The target is an ACT domain-containing protein from Candidatus Altarchaeota.

Target sequence: MKFTAVLKTESGDAQSVSKALQIDNVDMENFSIDTGAEKDTIVTKIEAEKINTLLSSLDDVIKCQMVAEDNIKKMKNSREVNF

Starting binder: MDLEELMDELAEEAIAELDDDEDAKIVLGINIDDDDEEFSEEDEEKLINLLKSIGEKFYEYFKGGKFIFIIRYKGRNIVLVFNADKEKLKKLKQ

Structure prediction before any mutation:
Amino acid sequence: MKFTAVLKTESGDAQSVSKALQIDNVDMENFSIDTGAEKDTIVTKIEAEKINTLLSSLDDVIKCQMVAEDNIKKMKNSREVNF
Amino acid sequence: MDLEELMDELAEEAIAELDDDEDAKIVLGINIDDDDEEFSEEDEEKLINLLKSIGEKFYEYFKGGKFIFIIRYKGRNIVLVFNADKEKLKKLKQ
Repeated sequence: MKFTAVLKTESGDAQSVSKALQIDNVDMENFSIDTGAEKDTIVTKIEAEKINTLLSSLDDVIKCQMVAEDNIKKMKNSREVNF
Repeated sequence: MDLEELMDELAEEAIAELDDDEDAKIVLGINIDDDDEEFSEEDEEKLINLLKSIGEKFYEYFKGGKFIFIIRYKGRNIVLVFNADKEKLKKLKQ
């Protein structure tokens, strides 16, 4: 049995957030995680042989995305100090 | 058309309905590729319950909104719409 998840989320800086998430990409025989960006959308694809592995990986991706989104906001605020 | 294209089309149709609301959007499509086993009504119920649990976590992270879950198994689509404001779950089968 093979499970494939496609998670699509909107982001204010999809390119920067997706690059941060790509650090956690995995390409194994029976498990993979691949994150990319298309315009304002982050797309994460996960393949697993078990549903619990798939759902656990989704939870980890969501947590990492929230951290990346917050960090990118902080970096943009520092740049916007240039008046 | 491959399975990824079909998943993208279904998710794109669901996103188009959400774009009218202009709320934050999360779309999760799960494709189940099983050559030998049947996906029973009990297995469907277990998966729906797991997706509800994930929807509650998404709500905490994204501060509400509409979430669309799509489960595809052996040519059947199940679309789940979770809306924190309305507390309704809509299931569509084809």

Every structure and outcome here is a computed prediction, and no binding measurements are involved.

The first variant is Y61V/F62Y. In the starting binder, Y61 of helix 2 rests on target M66, while loop residue F62 has no steady partner. Is the predicted effect on affinity enhancing, neutral or detrimental?

Result: Strongly detrimental, so the starting design remains the current lead. The model cannot place the variant reliably. Valine may be too short to reach M66, but the hydroxyl added at position 62 could also be responsible.

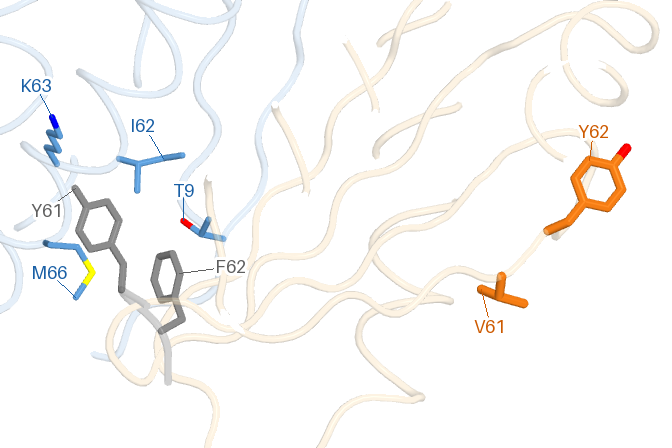
Y61V/F62Y laid onto the earlier pose near target T9, I62, K63 and M66, with old side chains gray, new ones orange and target residues blue. The close-ups each come from a single predicted structure, whose polar contacts are dashed; the description keeps to bonds found in a majority of the models.

Binder I26, in strand 1, lies against target T9. Is the I26Q variant predicted to be the better binder?

Result: No, it is predicted to be far worse, and no trustworthy arrangement of the complex emerges. A polar, flexible glutamine probably serves this site poorly compared with a branched hydrophobic residue, which both packs well and favors a strand.

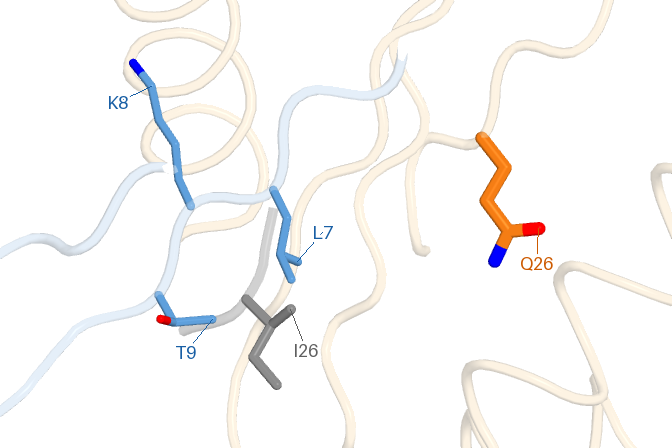
I26Q laid onto the earlier pose beside target L7, K8 and T9.

Binder V27 in strand 1 shares a backbone hydrogen bond with target K8, and L50 in helix 2 touches target L55. Briefly, what should V27I/L50F do to binding?

Result: It improves predicted binding and becomes the current lead. I27 keeps the backbone bond, while F50 spreads across target L55, L58 and D59. Binder I30 and F39 also pick up target A5 and M1, respectively. Fuller coverage of the leucines by the ring is the likely benefit, though the edits are not separated.

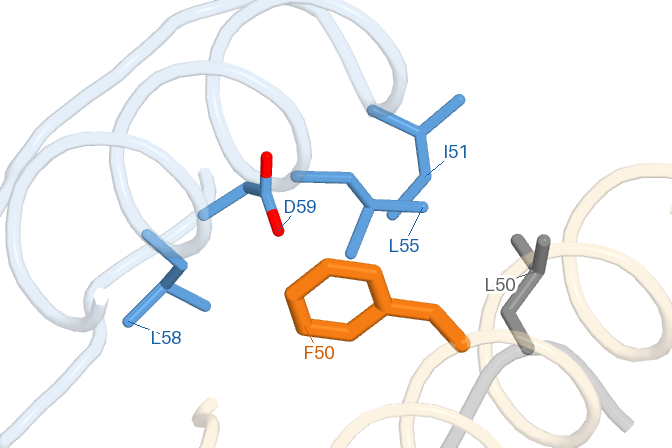
L50F with target I51, L55, L58 and D59.

Consider I26V/N31L/D34E/K57M. In the binder, I26 touches target T9, N31 pairs its backbone with T4, and loop residue D34 touches M1. Binder K57, in helix 2, forms a salt bridge with target D59 but sits near the like-charged K63. Is the prediction better, worse or a tie?

Result: Better, and all four edits are carried forward. V26 and L31 preserve the old contacts, while E34 lies against target K2 and F3 and forms a salt bridge with K2. M57 gives up the bridge to D59 and packs against K63. Replacing repulsion with nonpolar contact may help, but no edit can claim the gain alone.

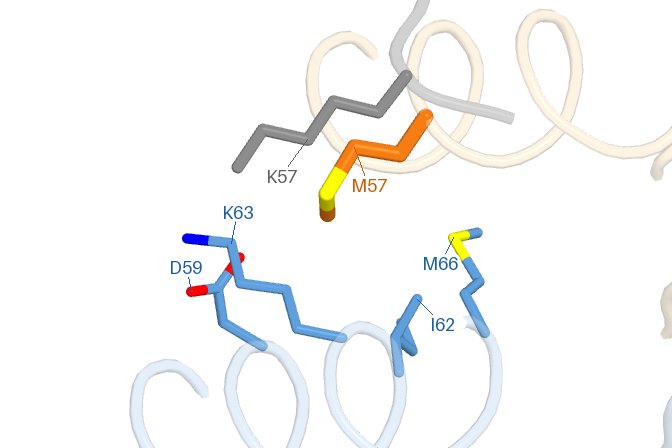
K57M among target D59, I62, K63 and M66.

In binder helix 2, L47 only grazes target L55, whereas F58 nestles among target L7, T9, I62 and M66. Would L47I/F58Y enhance predicted affinity, leave it alone or reduce it?

Result: It reduces it sharply. The binder shifts position, and although I47 meets target I51 and L55, Y58 holds no lasting contact. The likeliest explanation is that a hydroxyl fits badly in the largely nonpolar site that phenylalanine occupies.

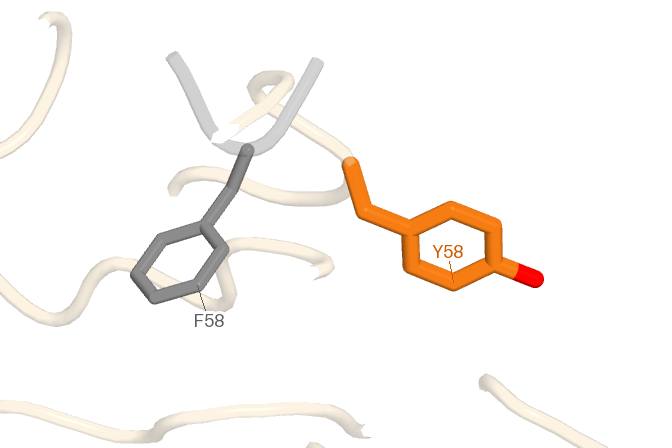
F58Y with the old binder laid onto the new pose and no target residue close enough to draw.

Binder L51, also in helix 2, has no consistent contact with the target. Is L51F predicted to bind better?

Result: Yes, and it becomes the current lead. F51 does not engage the target either, so direct contacts do not explain the gain. Elsewhere, binder E4 gains a salt bridge with target K8 and binder I30 meets target L54, while the packing of binder E34 and F39 on target K2 and I51 is lost. The ring may adjust the binder's own core.

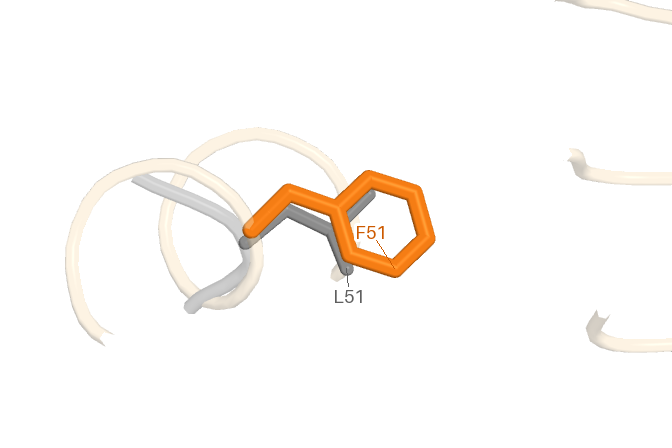
L51F, with no target residue near enough to be shown.

Next comes L3I/L31F/I54V/Y61R. Binder L3, in helix 1, touches target V6, and L31 pairs its backbone with T4. In binder helix 2, I54 meets target I62, while Y61 lies on M66 and E69 and hydrogen-bonds to the latter. In short, what happens to predicted binding?

Result: It is impaired. I3 now touches target T4, F31 and V54 keep their partners, and R61 forms a salt bridge with E69 but leaves M66. Binder E4 loses target K8. Reduced nonpolar packing may outweigh the new charge pair, but the blame cannot be assigned among four edits.

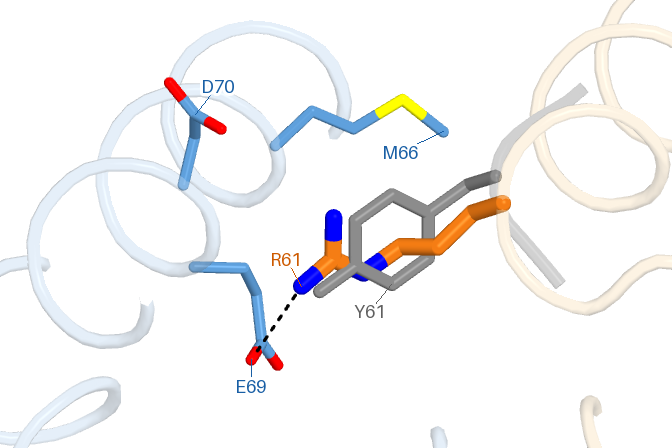
Y61R near target M66, E69 and D70.

Binder F50 covers target L55, L58 and D59, and binder M57 lies along target K63 and M66. Which label fits the prediction for F50L/M57I: better, worse or tie?

Result: Worse, by a wide margin, with no dependable docking to inspect. Leucine removes the broad ring, and isoleucine is shorter than methionine and less comfortable in a helix. Either could undermine the way helix 2 meets the target.

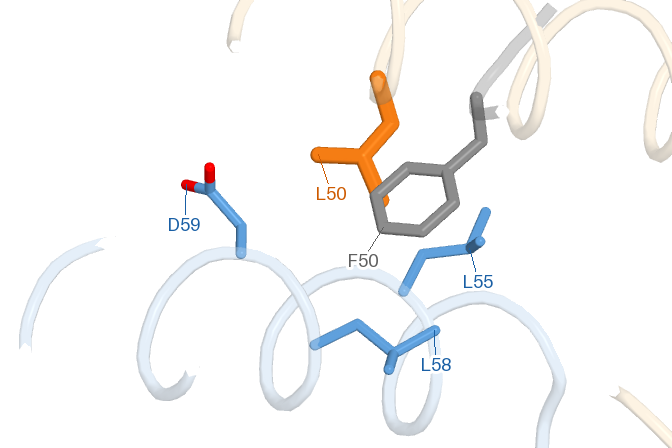
F50L beside target L55, L58 and D59.

In strand 1, binder I27 makes the backbone bond to target K8, and L28 sits against target L7 and L58. Is I27V/L28Y expected to be enhancing, neutral or detrimental?

Result: Severely detrimental. V27 only brushes target K8 and T9, Y28 only brushes L7 and K8, and binder K25 loses its hold on target E10. Since the starting design pairs with K8 using valine at position 27, the likelier cause is a bulky tyrosine prying the strands apart.

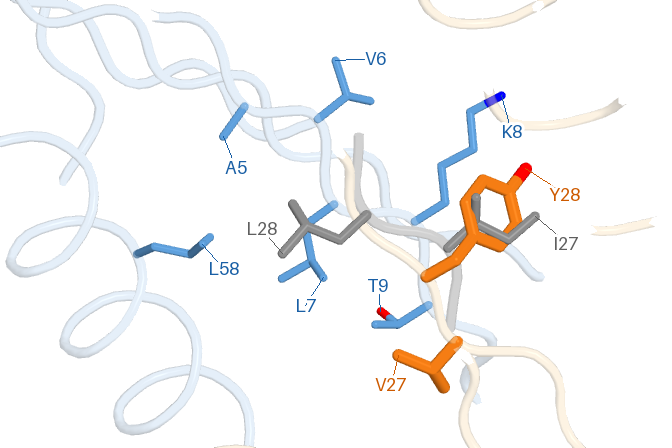
I27V/L28Y facing target A5 through T9 and L58.

Binder E4, in helix 1, touches target V6 and forms a salt bridge with K8, though it sits near the target's negatively charged E38. Binder L28 contacts target L7 and L58. Does the model favor E4Y/L28T over the current lead?

Result: No, it predicts much weaker binding. Y4 lies on target V6, V43 and K45 without the salt bridge, and T28 hardly reaches V6, L7 or L58. Threonine is probably too small and polar for the leucine's place, although the lost charge pair may contribute.

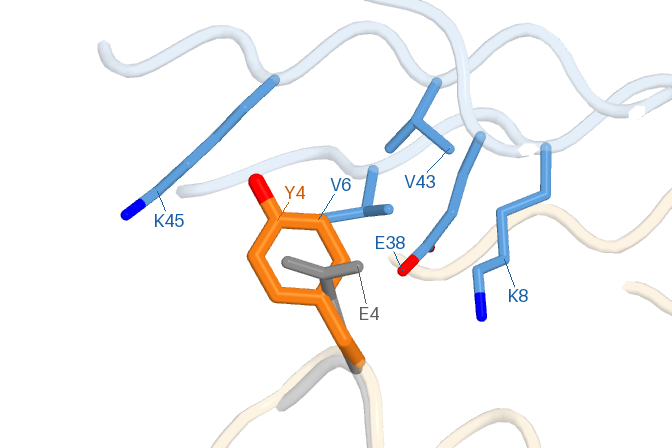
E4Y with target V6, K8, E38, V43 and K45.

Binder I54 rests on target I62. What should I54W do to binding?

Result: Impair it, according to the prediction. Tryptophan reaches target L7, L58 and I62 and hydrogen-bonds to D59, but binder K46 and M57 lose target L55 and K63, respectively. The large ring may displace its helix neighbors, so touching more of the target need not mean fitting it better.

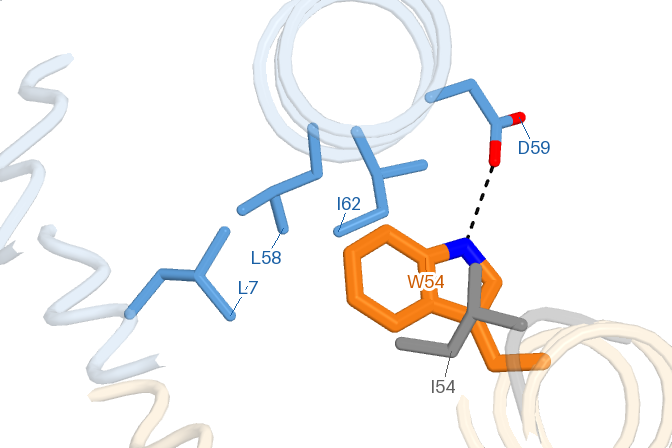
I54W among target L7, L58, D59 and I62.

In the current lead, binder loop residue F62 leans on target E10. Would you call F62A better, worse or a tie?

Result: It is predicted to be much worse. Alanine makes no sustained contact, and the distant pairing of binder E4 with target K8 disappears too. The phenyl ring may support the binder's shape as well as touching the target.

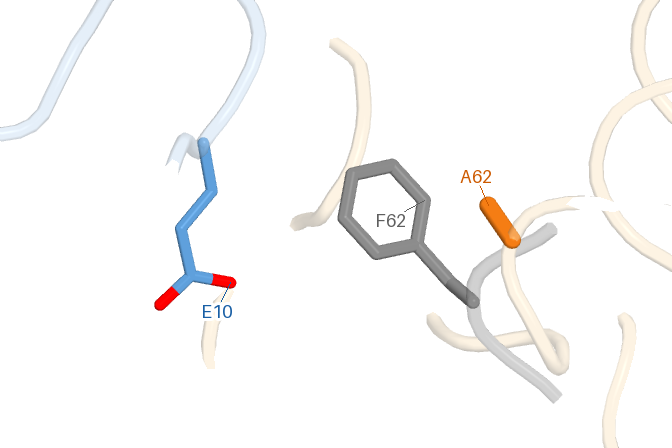
F62A next to target E10.

Binder F50 spans target L55, L58 and D59, with I54 a helical turn away on target I62. How would you classify the predicted effect of F50L/I54V on affinity?

Result: Detrimental. L50 keeps target L55 and L58 but loses D59, V54 still meets I62, and binder L47 parts from target L55. Shrinking both side chains probably leaves this helix face underfilled.

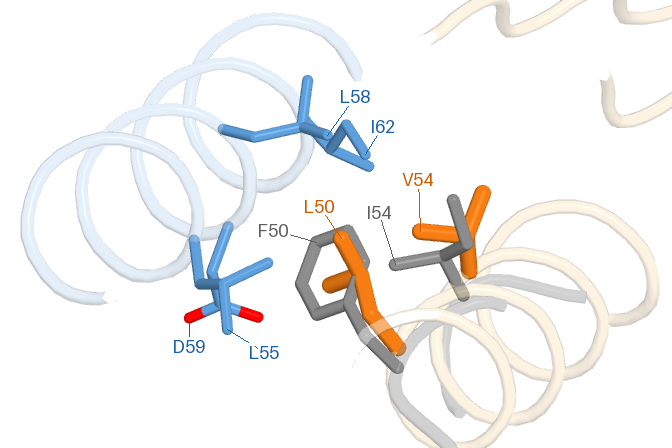
F50L/I54V opposite target L55, L58, D59 and I62.

Binder E38, in a loop, just skims target K2, while F50 lies across target L55, L58 and D59. Is E38K/F50I predicted to be the stronger binder?

Result: No, it is predicted to be far weaker. K38 finds no stable partner, and I50 touches only target L55. Binder E4 and K46 also lose their bonds to target K8 and N52. Removing the ring is a plausible cause, though a new positive charge near target K2 could add to the cost.

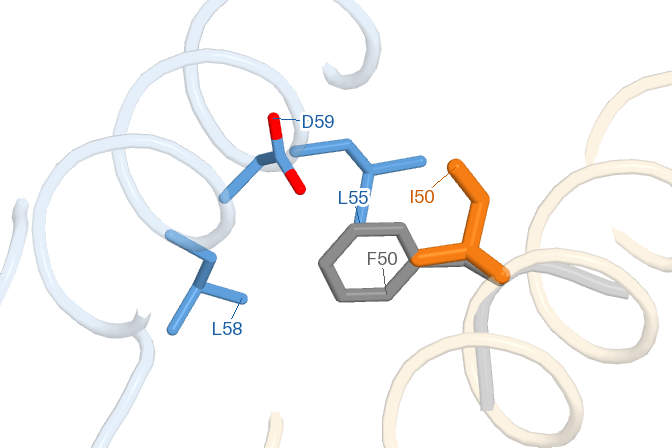
F50I with target L55, L58 and D59.

Binder V26 touches target T9, and M57 contacts target K63 and M66. What is the short verdict on V26I/M57F and binding?

Result: Predicted binding suffers. I26 keeps T9 and F57 adds target I62, but binder L3 and E4, in helix 1, lose target V6 and K8. A rigid ring may settle less easily than flexible methionine, although its effect is not isolated.

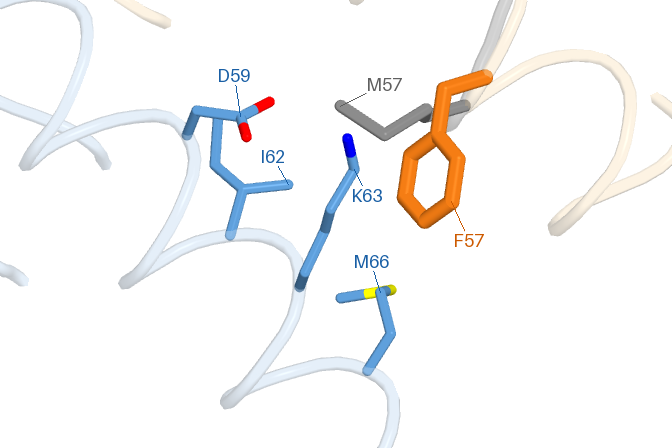
M57F near target D59, I62, K63 and M66.

Binder E38 makes glancing contact with target K2, and D43, in helix 2, touches target I51. Does E38F/D43E come out better, worse or tied in the prediction?

Result: Worse. F38 scarcely meets target F3, and E43 no longer holds I51. Binder E34 regains target K2, but L3 and E4 lose target V6 and K8. Neither new side chain seems to offer enough to offset these losses, and the contacts do not show why helix 1 is affected.

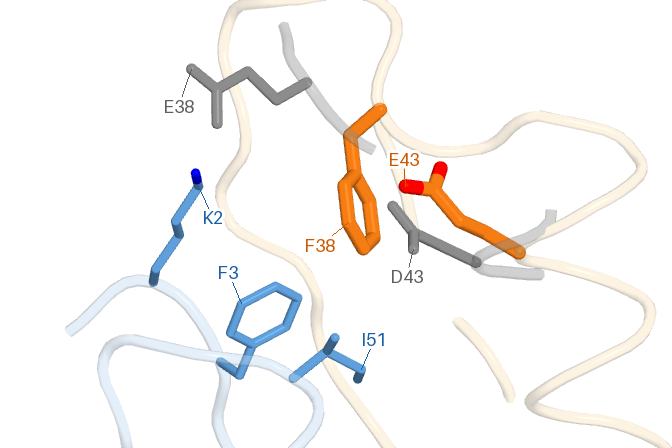
E38F/D43E with target K2, F3 and I51.

Take L47I/Y59K/Y61R, all in binder helix 2. L47 touches target I51 and L55, Y59 has no regular partner, and Y61 rests on M66 and E69, hydrogen-bonding to E69. Is the expected effect on affinity enhancing, neutral or detrimental?

Result: Enhancing, and the variant becomes the current lead. I47 keeps target I51, and K59 stays out of steady contact. R61 hydrogen-bonds to the backbone of target M66 and forms a salt bridge with D70, a plausible match for this acidic stretch. Both L47I and Y61R appear earlier in losing combinations, so their value may depend on the accompanying edits, or Y59K may matter indirectly.

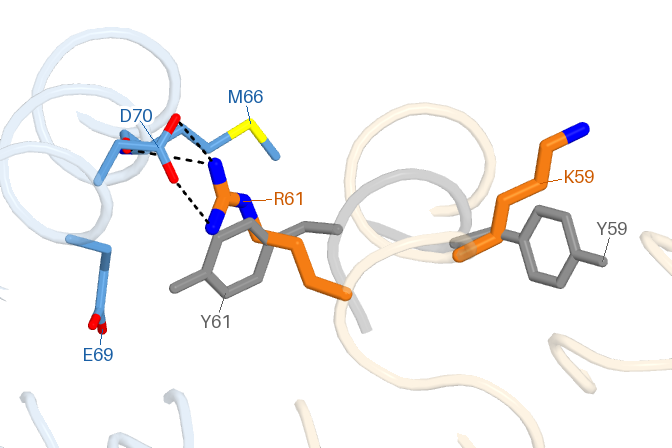
Y61R and Y59K with target M66, E69 and D70.

This variant is the best overall and is predicted to bind far better than the starting design, with a confidently modelled interface. It carries I26V/V27I/N31L/D34E/L47I/L50F/L51F/K57M/Y59K/Y61R.

Final binder: MDLEELMDELAEEAIAELDDDEDAKVILGILIDEDDEEFSEEDEEKIINFFKSIGEMFKERFKGGKFIFIIRYKGRNIVLVFNADKEKLKKLKQ

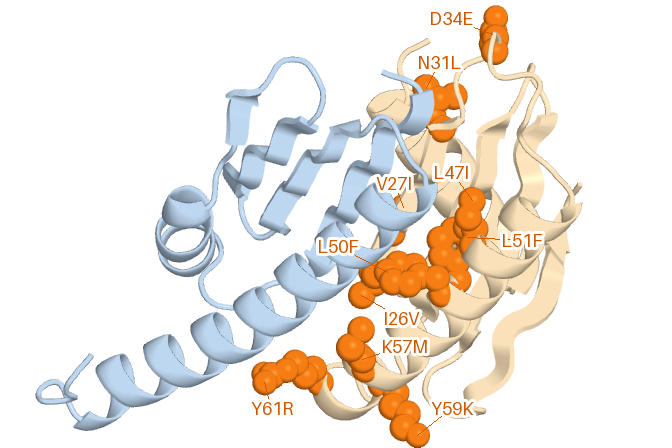
The whole final complex, with the target pale blue, the binder pale orange and side chains that differ from the start as orange spheres.

What, then, does this target want? The predictions favor a binder strand running along the target's exposed strand, with backbone bonds from binder positions 25, 27, 29, 31 and 33 to target E10, K8, V6, T4 and K2. Between these, they favor a branched hydrophobic residue at 26 against target T9, and leucine at 28 against target L7 and L58.

On binder helix 2, they favor a closely fitted nonpolar face: phenylalanine at 50 over target L55 and L58, isoleucine at 54 on I62, methionine at 57 along I62 and K63, and phenylalanine at 58 against T9, I62 and M66. Phenylalanine is also preferred at binder 62, beside target E10, and at binder 51, away from direct contact. Complementary charges complete the modelled interface, with binder E4 and D8 at target K8, binder K25 at target E10, and binder R61 at target D70.

The predictions argue against glutamine at binder position 26, tryptophan at 54 and alanine at 62, each tested alone. Less certainly, because other edits come with them, they disfavor tyrosine or threonine at 28, smaller side chains at 50 or 54, isoleucine or phenylalanine at 57, and an added hydroxyl at 58 or 62.